# Designing a minibinder against an Arthrobacter HocA family protein

The target is an Immunity 26/phosphotriesterase HocA family protein from Arthrobacter.

Target sequence: MKDGDVFKIPLGDGRAAVGQVVSSYLSAYYVVIFDFVASEEEVPSLVTEALQSEPLFAGLSRDALFRPGRWQVLENRTVDSRKYLPAYKVGWQVPGEYMVVDFSGERMRPATELEKEILPNRTTLSAAIFEDAVRAHVGLEPWKEFFDELRVGDSVKSADLFDA

Starting binder: VYYEIYPYYYHDGDDDEIYMFYYLVPVDDDDDDVFVVDASDDDEDGVLTLDELEELLEKLDEKVLEALEKRNQ

A model of the two together, with the target as the first chain:
């Protein structure tokens, strides 16, 4: 797996969604999944359309579904990591003190009081949770409140805090 | 010593529940133990090496794959 790898996610009804690997951290991959669904047969010819769709979900995923080919890599396309990669908060030496860290962990500074409130902890998920969220989004299973945590939303990006 | 908190969420396939545990990784220390805290079962807290943590995560990955394969049968 490498940055920019585009992959399809089977939905179990003959359709698939599309995601893209943005970056990695340790043994996990930061993926973005697009609001795009087509038949599994057609998806490889529709990658450009999928990548033009709105980002739907994003987060750090274990690689468990890539290794057996369930999430099949289709091709590689340039991805703008600055658009997606979040910043995180991490605890520091004194209880209640936090640092802000960029996605890779290479850049770090003390958090402001606002950043302590709004920044997430670095969170990794099993790949199945992303697949279940896509299935729920298209009506194949009930929506769970937890899936809202995966939405590409107003998260503060590493680039916003570190790339002036 | 600081610890980075790593929440981990997974679906194990035995039911339709999302489970969580978190682990604490020391910052700025070499080869320190990782503390695992299971939010779903208070009796399963433990201390692991980084290698043992990766083995645990790989076992959970296998459960996830098995559950999804069963769904598609």
């Amino acid at each position: 797996m490498k940055d920019g790898d585009v992959f399809k996610i089977p939905l179990g009804d003959g359709r698939a969604a599309v995601g893209q690997v943005v970056s990695s951290y340790l043994s996990a991959y930061y993926v973005v999944i697009f609001d795009f669904v087509a038949s599994e047969e057609e998806v490889p010819s529709l990658v450009t359309e999928a990548l033009q769709s709105e980002p739907l979900f994003a987060g750090l995923s274990r690689d468990a579904l890539f290794r057996p080919g369930r999430w099949q890599v289709l091709e590689n396309r340039t991805v703008d990591s600055r658009k997606y990669l979040p910043a995180y908060k991490v605890g520091w030496q004194v209880p209640g003190e936090y640092m802000v860290v960029d996605f890779s962990g290479e850049r770090m500074r003390p958090a402001t009081e606002l950043e302590k409130e709004i920044l997430p902890n670095r969170t990794t998920l099993s790949a199945a949770i992303f697949e279940d969220a896509v299935r729920a989004h298209v009506g194949l299973e009930p929506w769970k409140e937890f899936f809202d945590e995966l939405r590409v939303g107003d998260s503060v990006k590493s680039a916003d805090l570190f790339d002036a | 010593v600081y610890y980075e908190i790593y929440p981990y969420y997974y679906h194990d396939g035995d039911d339709d529940e999302i489970y969580m545990f978190y682990y604490l990784v020391p910052v700025d220390d070499d080869d320190d133990d990782v503390f695992v805290v299971d939010a779903s079962d208070d009796d399963e807290d433990g201390v692991l090496t980084l290698d043992e943590l990766e083995e645990l995560l790989e076992k959970l990955d296998e459960k996830v794959l098995e559950a999804l394969e069963k769904r598609n049968q």

All structures and binding changes described here are computational predictions, not experimental observations.

1. How do the binder substitutions E54K, D61V and L68H affect the favourability of binding? Result: It is predicted to go down. All three sit in the binder's helix, where they remove two negative charges, add a positive one and replace a leucine. Neither design can be placed reliably on the target, so no contacts explain the drop. The starting binder remains the running best.

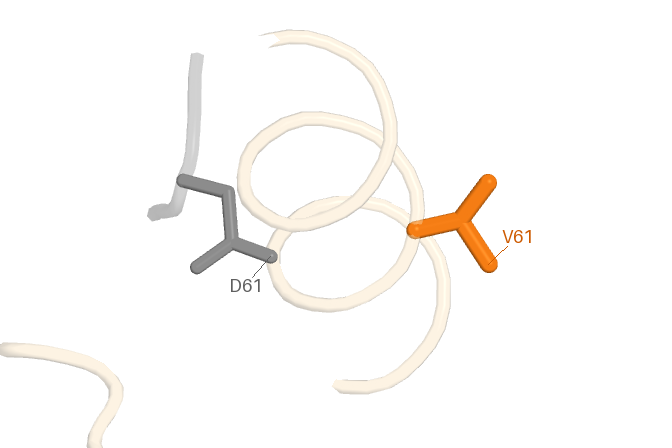
Binder D61V, with the old side chain gray and the new one orange; target residues, blue in other close-ups, are too distant to be drawn. Dashes in these pictures mark polar contacts in a single prediction; the discussion ignores those that don't recur across predictions.

2. True or false: with D61S alone, the binder no longer binds as well as the running best. Result: True, it is predicted to bind less well. A small, neutral serine replaces the helix aspartate, but the binder still has no dependable position on the target, leaving the cause unclear.

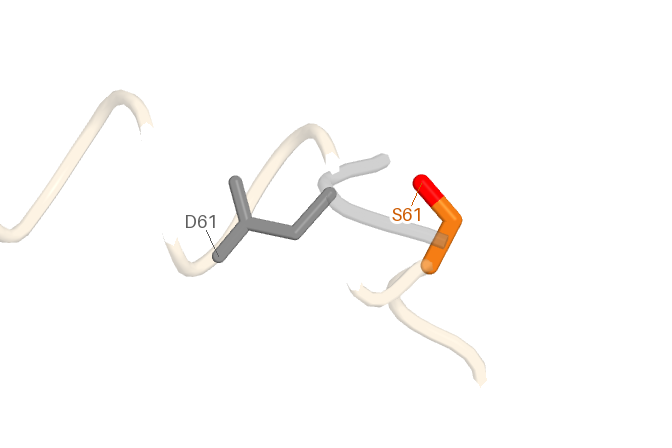
Binder D61S, with no target residue near enough to be drawn.

3. True or false: G13Y and L65E make this a weaker binder. Result: False, predicted binding becomes far stronger. The binder now takes a definite position. Its loop residue Y13 lies against target A128 and D132 and hydrogen bonds to D132, while E65 in its helix meets target P68. Tyrosine offers a ring and a hydroxyl that glycine lacks, a plausible source of the gain, though either substitution could contribute. Both carry forward.

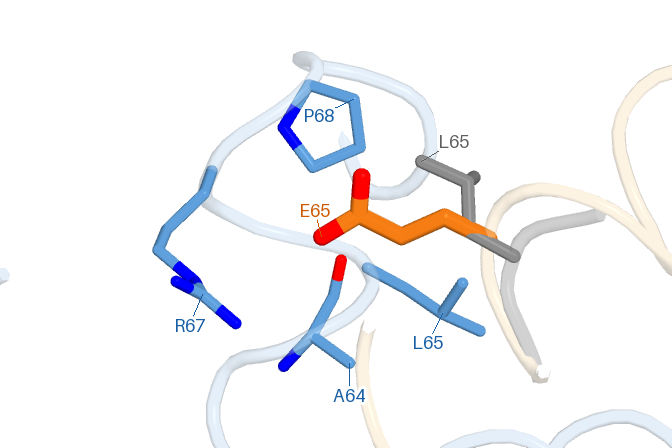
Binder L65E beside target A64, L65, R67 and P68.

4. What do I18M and D61E do to the favourability of binding? Result: It falls sharply in the model. In the running best, I18 on the binder's second strand rests against target K144 and F146, and binder D61 forms a salt bridge with target R62. Both replacements are chemically mild, yet the variant loses its defined placement, and the blame cannot be divided between them.

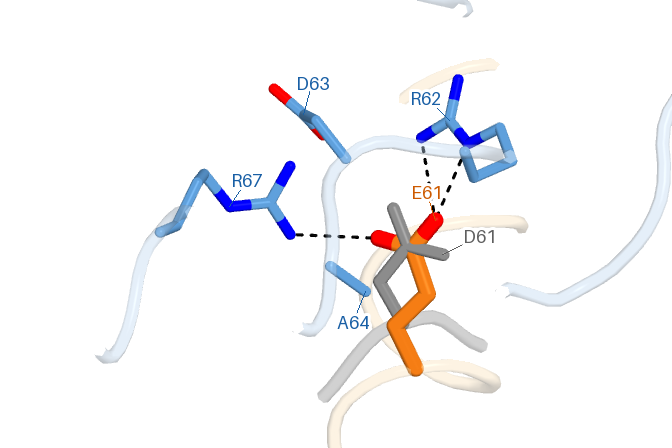
Binder D61E near target R62, D63, A64 and R67.

5. True or false: with Y9H, Y13R, D61Q and R71Y, binding falls short of the running best. Result: True, predicted binding is far weaker. Y9, on the binder's first strand, normally covers target T123, L125 and F146, a largely nonpolar patch that probably suits histidine less well. The variant also gives up Y13 and the charges that link binder D61 to target R62 and binder R71 to target E131 and D132. No reliable complex emerges.

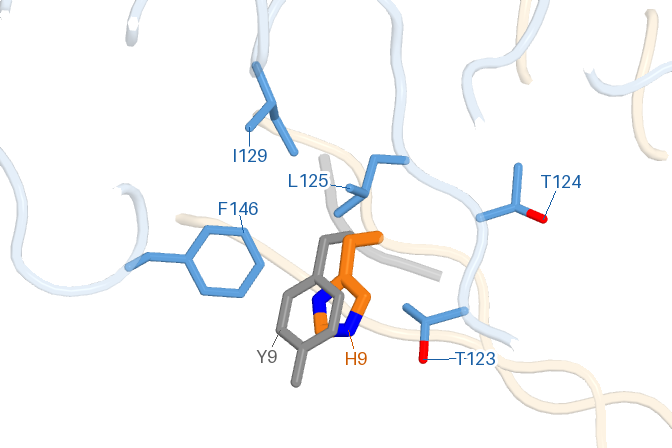
Binder Y9H among target T123, T124, L125, I129 and F146.

6. True or false: Y8F, Y13D and D61S weaken binding. Result: True, the model predicts a large loss and no settled placement. Binder Y8, which lies against target R62, T124 and S126, loses its hydroxyl, and S61 cannot form the salt bridge to target R62. Binder D13 would also put a negative charge near target D132, so repulsion may play a part.

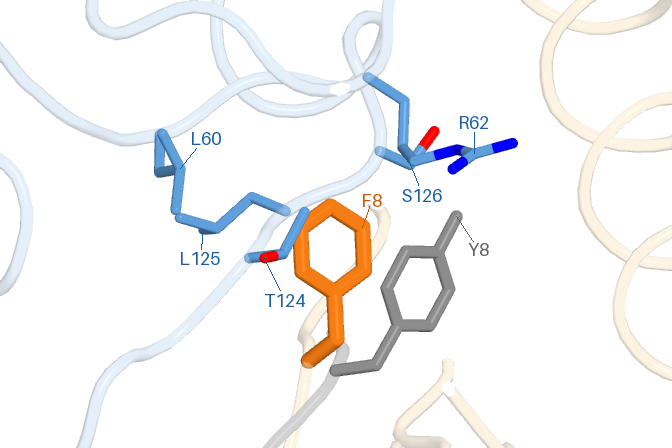
Binder Y8F with target L60, R62, T124, L125 and S126.

7. How does the favourability of binding respond to Y3T, Y8V and R71E? Result: It is predicted to drop steeply. Two tyrosines on the binder's first strand shrink, although Y3 only grazes target G91 and W92 to begin with. R71E reverses a charge facing target E131 and D132, plausibly turning attraction into repulsion. The variant's position is too uncertain to confirm this.

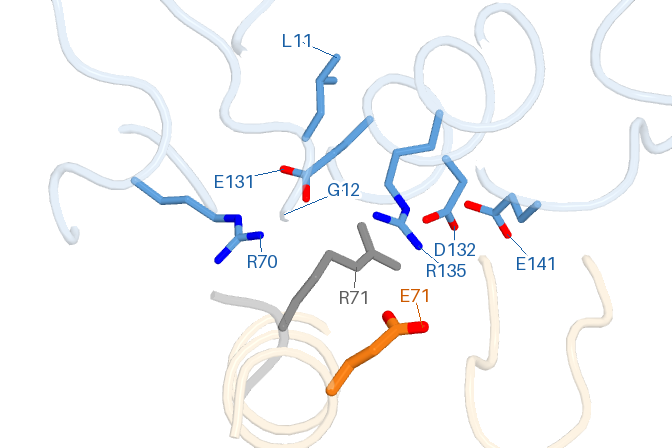
Binder R71E near target R70, E131, D132, R135 and E141.

8. True or false: with V27L, the binder no longer matches the running best. Result: False, it is predicted to bind better. Valine in this binder loop scarcely reaches target V90, whereas the longer leucine settles against it. Closer contact between two nonpolar side chains probably explains the gain, and L27 carries forward.

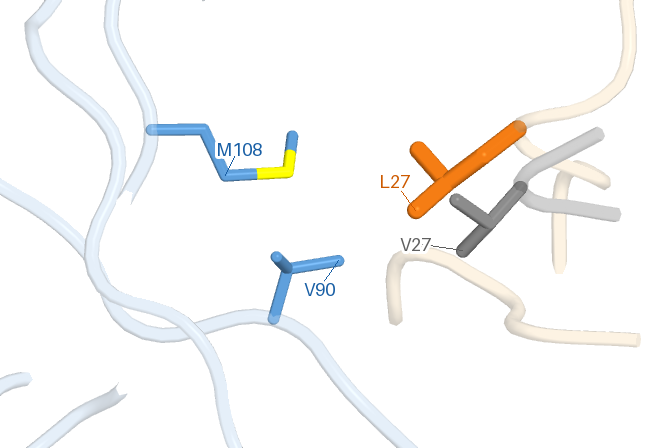
Binder V27L beside target V90 and M108.

9. True or false: V1Q, I5P and P7T make the binder weaker. Result: False, its modelled binding is stronger. On the binder's first strand, T7 keeps the backbone hydrogen bond to target T124 and adds one to R122. Threonine has the backbone NH that proline lacks, which likely extends the strand pairing.

Binder P5 touches target V90 and N121, where isoleucine touches W92 and N121, and binder Q1 gains a backbone hydrogen bond with target Q93. Binder E65 loses contact with target P68. All three substitutions carry forward.

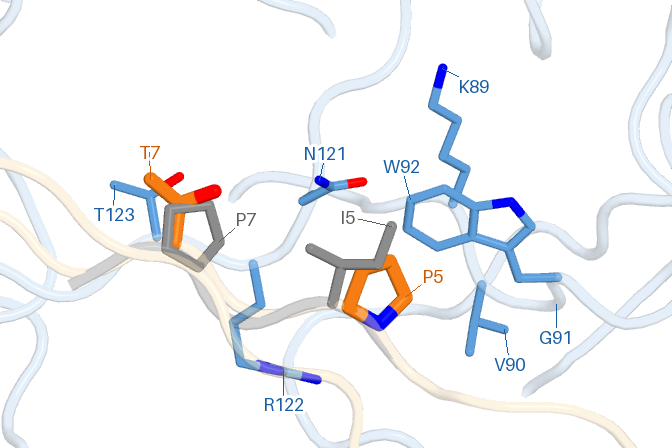
Binder P7T and I5P alongside target V90, W92, N121, R122 and T123.

10. How is the favourability of binding affected by H11A, L60I, D61E and E65L? Result: It is predicted to go up. Binder E61 reaches a hydrogen bond with target S126 and no longer sits close to the like-charged D63, though the salt bridges to target R62 and R67 are lost. Restoring binder L65 trades a salt bridge with target R67 for nonpolar contact with P68.

Binder A11 gives up histidine's hydrogen bond to target D132, position 60 makes no lasting contact either way, and binder I18 shifts from target K144 to I129. Better fit may outweigh the lost polar interactions, but no substitution is isolated. All four carry forward.

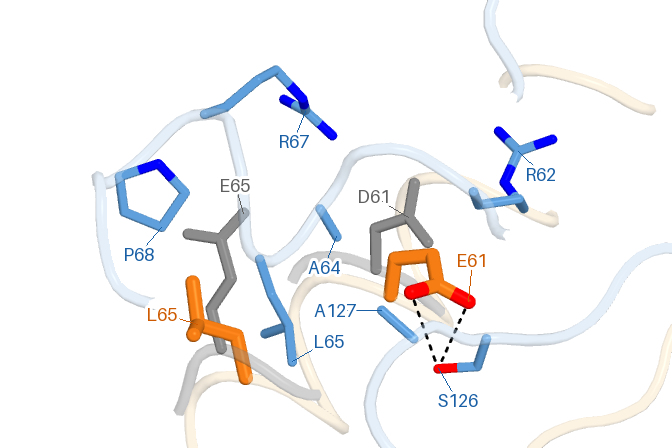
Binder D61E and E65L with target R62, A64, R67, P68 and S126.

11. True or false: with Y6P, the binder binds less well than the running best. Result: True, and the predicted loss is large. Y6, on the binder's first strand, hydrogen bonds to target Y25 and lies against R122. Proline loses that bond and only skims R122, while nearby binder E4 loses its salt bridge to the same arginine. Both the missing tyrosine and a disturbed strand probably matter.

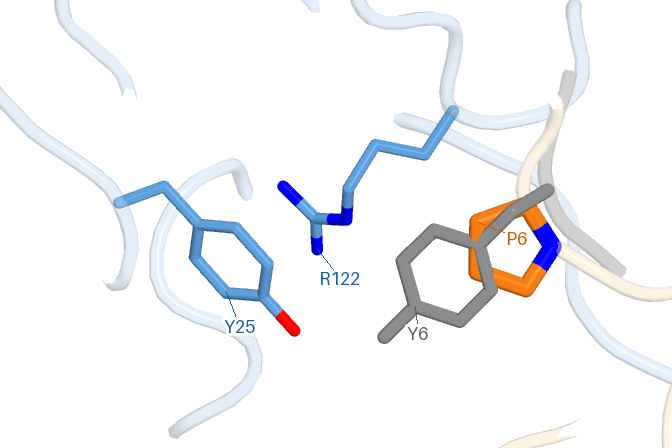
Binder Y6P beside target Y25 and R122.

12. True or false: I18W weakens the binder. Result: True, computed binding is much weaker. Binder I18 fits against target I129 and F146. Tryptophan keeps I129 but exchanges F146 for target K144 and F147. Its bulky ring seems a poor match for this patch, even though it reaches new neighbours.

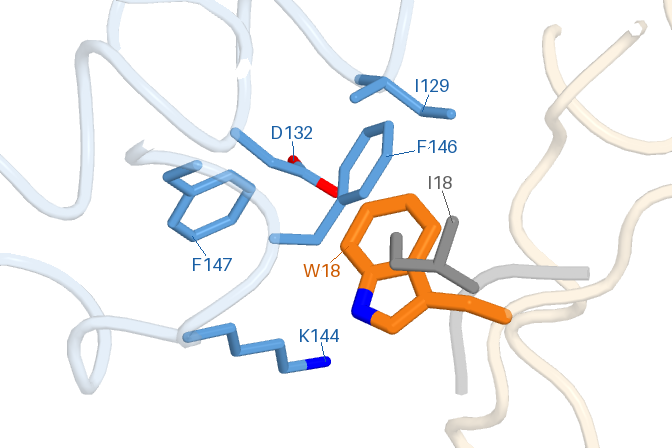
Binder I18W among target I129, D132, K144, F146 and F147.

13. What happens to the favourability of binding with Q1K, L24W, L68M and E69Q? Result: It declines in the model. Binder K1 and Q69 stay at the fringe of the interface, and W24 meets target W92 as leucine does. In the binder's helix, M68 keeps leucine's contacts with target L65, R70 and A128 and adds E131. These small differences do not explain the decline.

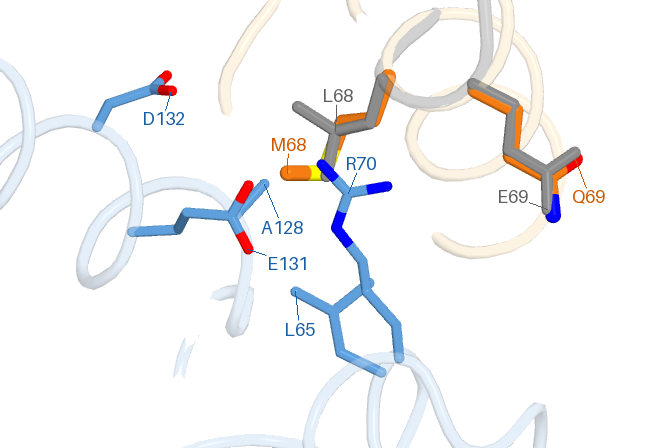
Binder L68M and E69Q near target L65, R70, A128, E131 and D132.

14. True or false: with Y2I, the binder falls behind the running best. Result: False, it is predicted to bind about as well. Y2, near the binder's N-terminus, only brushes target G91, W92, Q93 and E97, and isoleucine makes no lasting contact. Those glancing touches appear to be worth little. The running best keeps Y2.

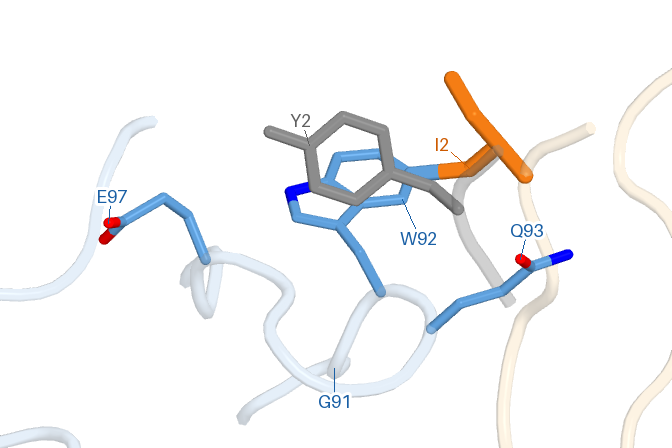
Binder Y2I near target G91, W92, Q93 and E97.

15. True or false: P5Q, T7P, A11Y and E58D make binding weaker. Result: True, it is predicted to be far weaker. Returning proline to binder position 7 removes the backbone hydrogen bond with target R122, and Q5 loses the close contact with target V90 and N121. Binder Y11 reaches target K144, while D58 retains the salt bridges to target R62 and R67. Poorer strand pairing is a likely contributor, mirroring variant 9.

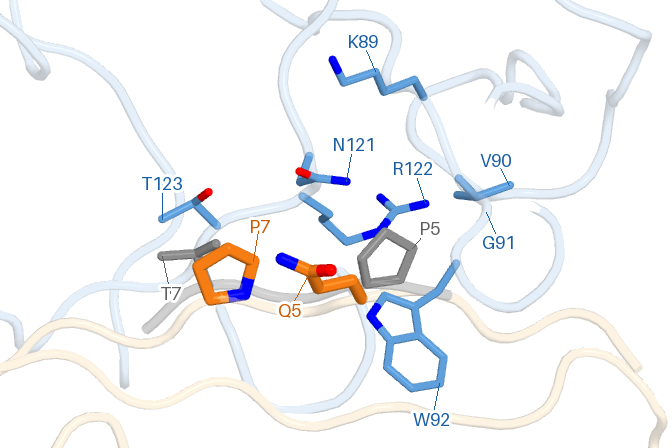
Binder T7P and P5Q alongside target V90, W92, N121, R122 and T123.

16. How do Y6F, T7I and R71S change the favourability of binding? Result: The model has it falling a long way. Binder I7 preserves the backbone pairing. F6 still touches target Y25 and R122 but has no hydroxyl for the hydrogen bond to Y25, and S71 loses arginine's salt bridges with target E131, D132 and E141. These polar losses are plausible causes, although binder P5, I18 and L65 also shed contacts.

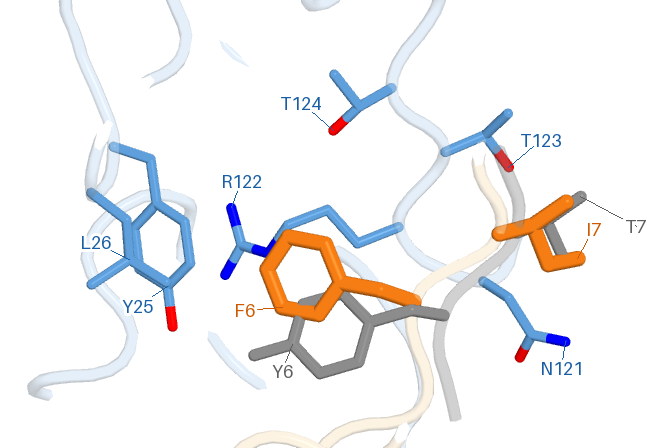
Binder T7I and Y6F with target Y25, L26, R122, T123 and T124.

17. True or false: with Q1A, D16N, I18L and L24D, the binder no longer holds the target as well as the running best. Result: True, its predicted hold is much weaker. On the binder's second strand, neutral N16 loses the salt bridge and backbone hydrogen bond to target K144, and charged D24 abandons target W92. Binder L18 keeps isoleucine's partners and A1 loses only a faint contact, so positions 16 and 24 look the likelier causes. Binder E58 also loses its salt bridges.

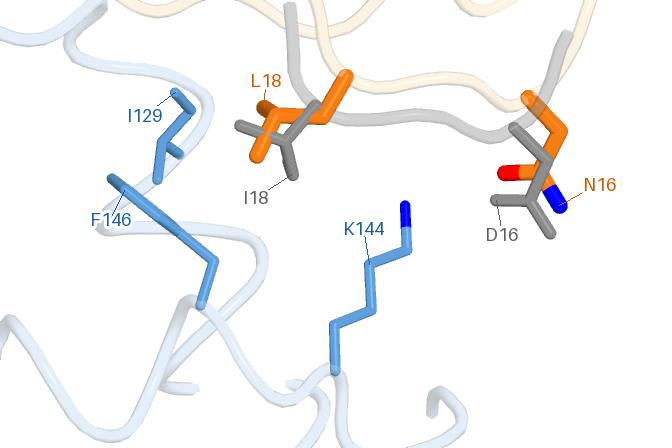
Binder I18L and D16N beside target I129, K144 and F146.

18. True or false: E17K, Y22L and R71E give a weaker binder. Result: True, by a wide predicted margin. Binder E17 and Y22 make only light contacts, which disappear. The more conspicuous loss is at binder position 71, where glutamate cannot pair with the acidic target residues E131, D132 and E141. Every variant replacing R71 fares much worse, though always alongside other substitutions.

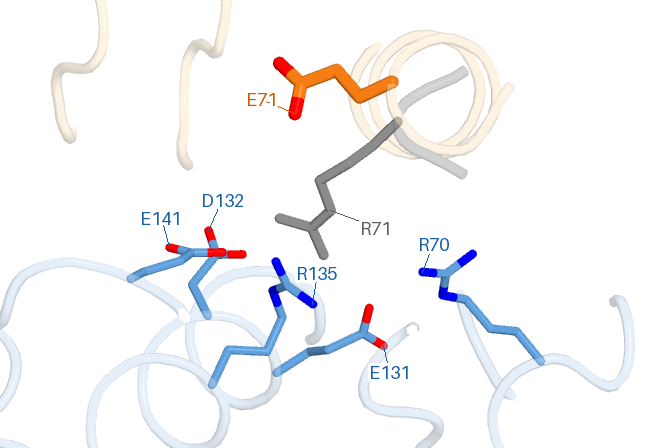
Binder R71E near target R70, E131, D132, R135 and E141.

The best design overall is variant 10, predicted to bind far better than the start. It carries V1Q, I5P, P7T, H11A, G13Y, V27L, L60I and D61E, with position 65 back at its original leucine.

Final binder: QYYEPYTYYYADYDDDEIYMFYYLVPLDDDDDDVFVVDASDDDEDGVLTLDELEELLEKIEEKVLEALEKRNQ

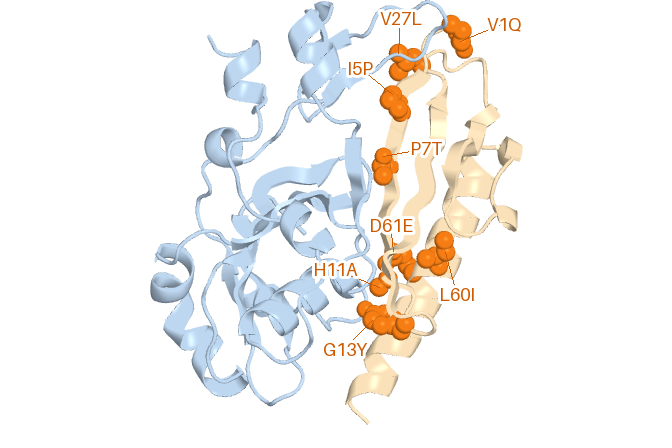
The whole final complex, with the target pale blue, the binder pale orange and side chains that differ from the start shown as orange spheres.

For this target, the predictions favour a binder strand that pairs backbone to backbone, through binder Y3 with target G91 and binder T7 and Y9 with target R122, T124 and S126. Tyrosines suit this strand: binder Y6 hydrogen bonds to target Y25, Y8 lies against target R62, and Y9 covers target L125 and F146. Proline is accommodated at binder position 5, but is best avoided at 6 and probably at 7.

Around the strand, the favoured design uses medium-sized nonpolar side chains: binder I18 on target I129 and F146, and binder L24, L27, L65 and L68 on target W92, V90, P68 and L65, respectively. Single substitutions support leucine over valine at 27 and isoleucine over tryptophan at 18.

The predictions also favour complementary polar groups, although this evidence comes from combined substitutions. Binder Y13 and R71 engage the target's acidic patch around D132, binder D16 pairs with target K144, and the binder's helix glutamates E54, E58 and E61 gather around target R62. Variants with an acid at binder position 13, 24 or 71 are all predicted to bind far less well, so those are changes to avoid.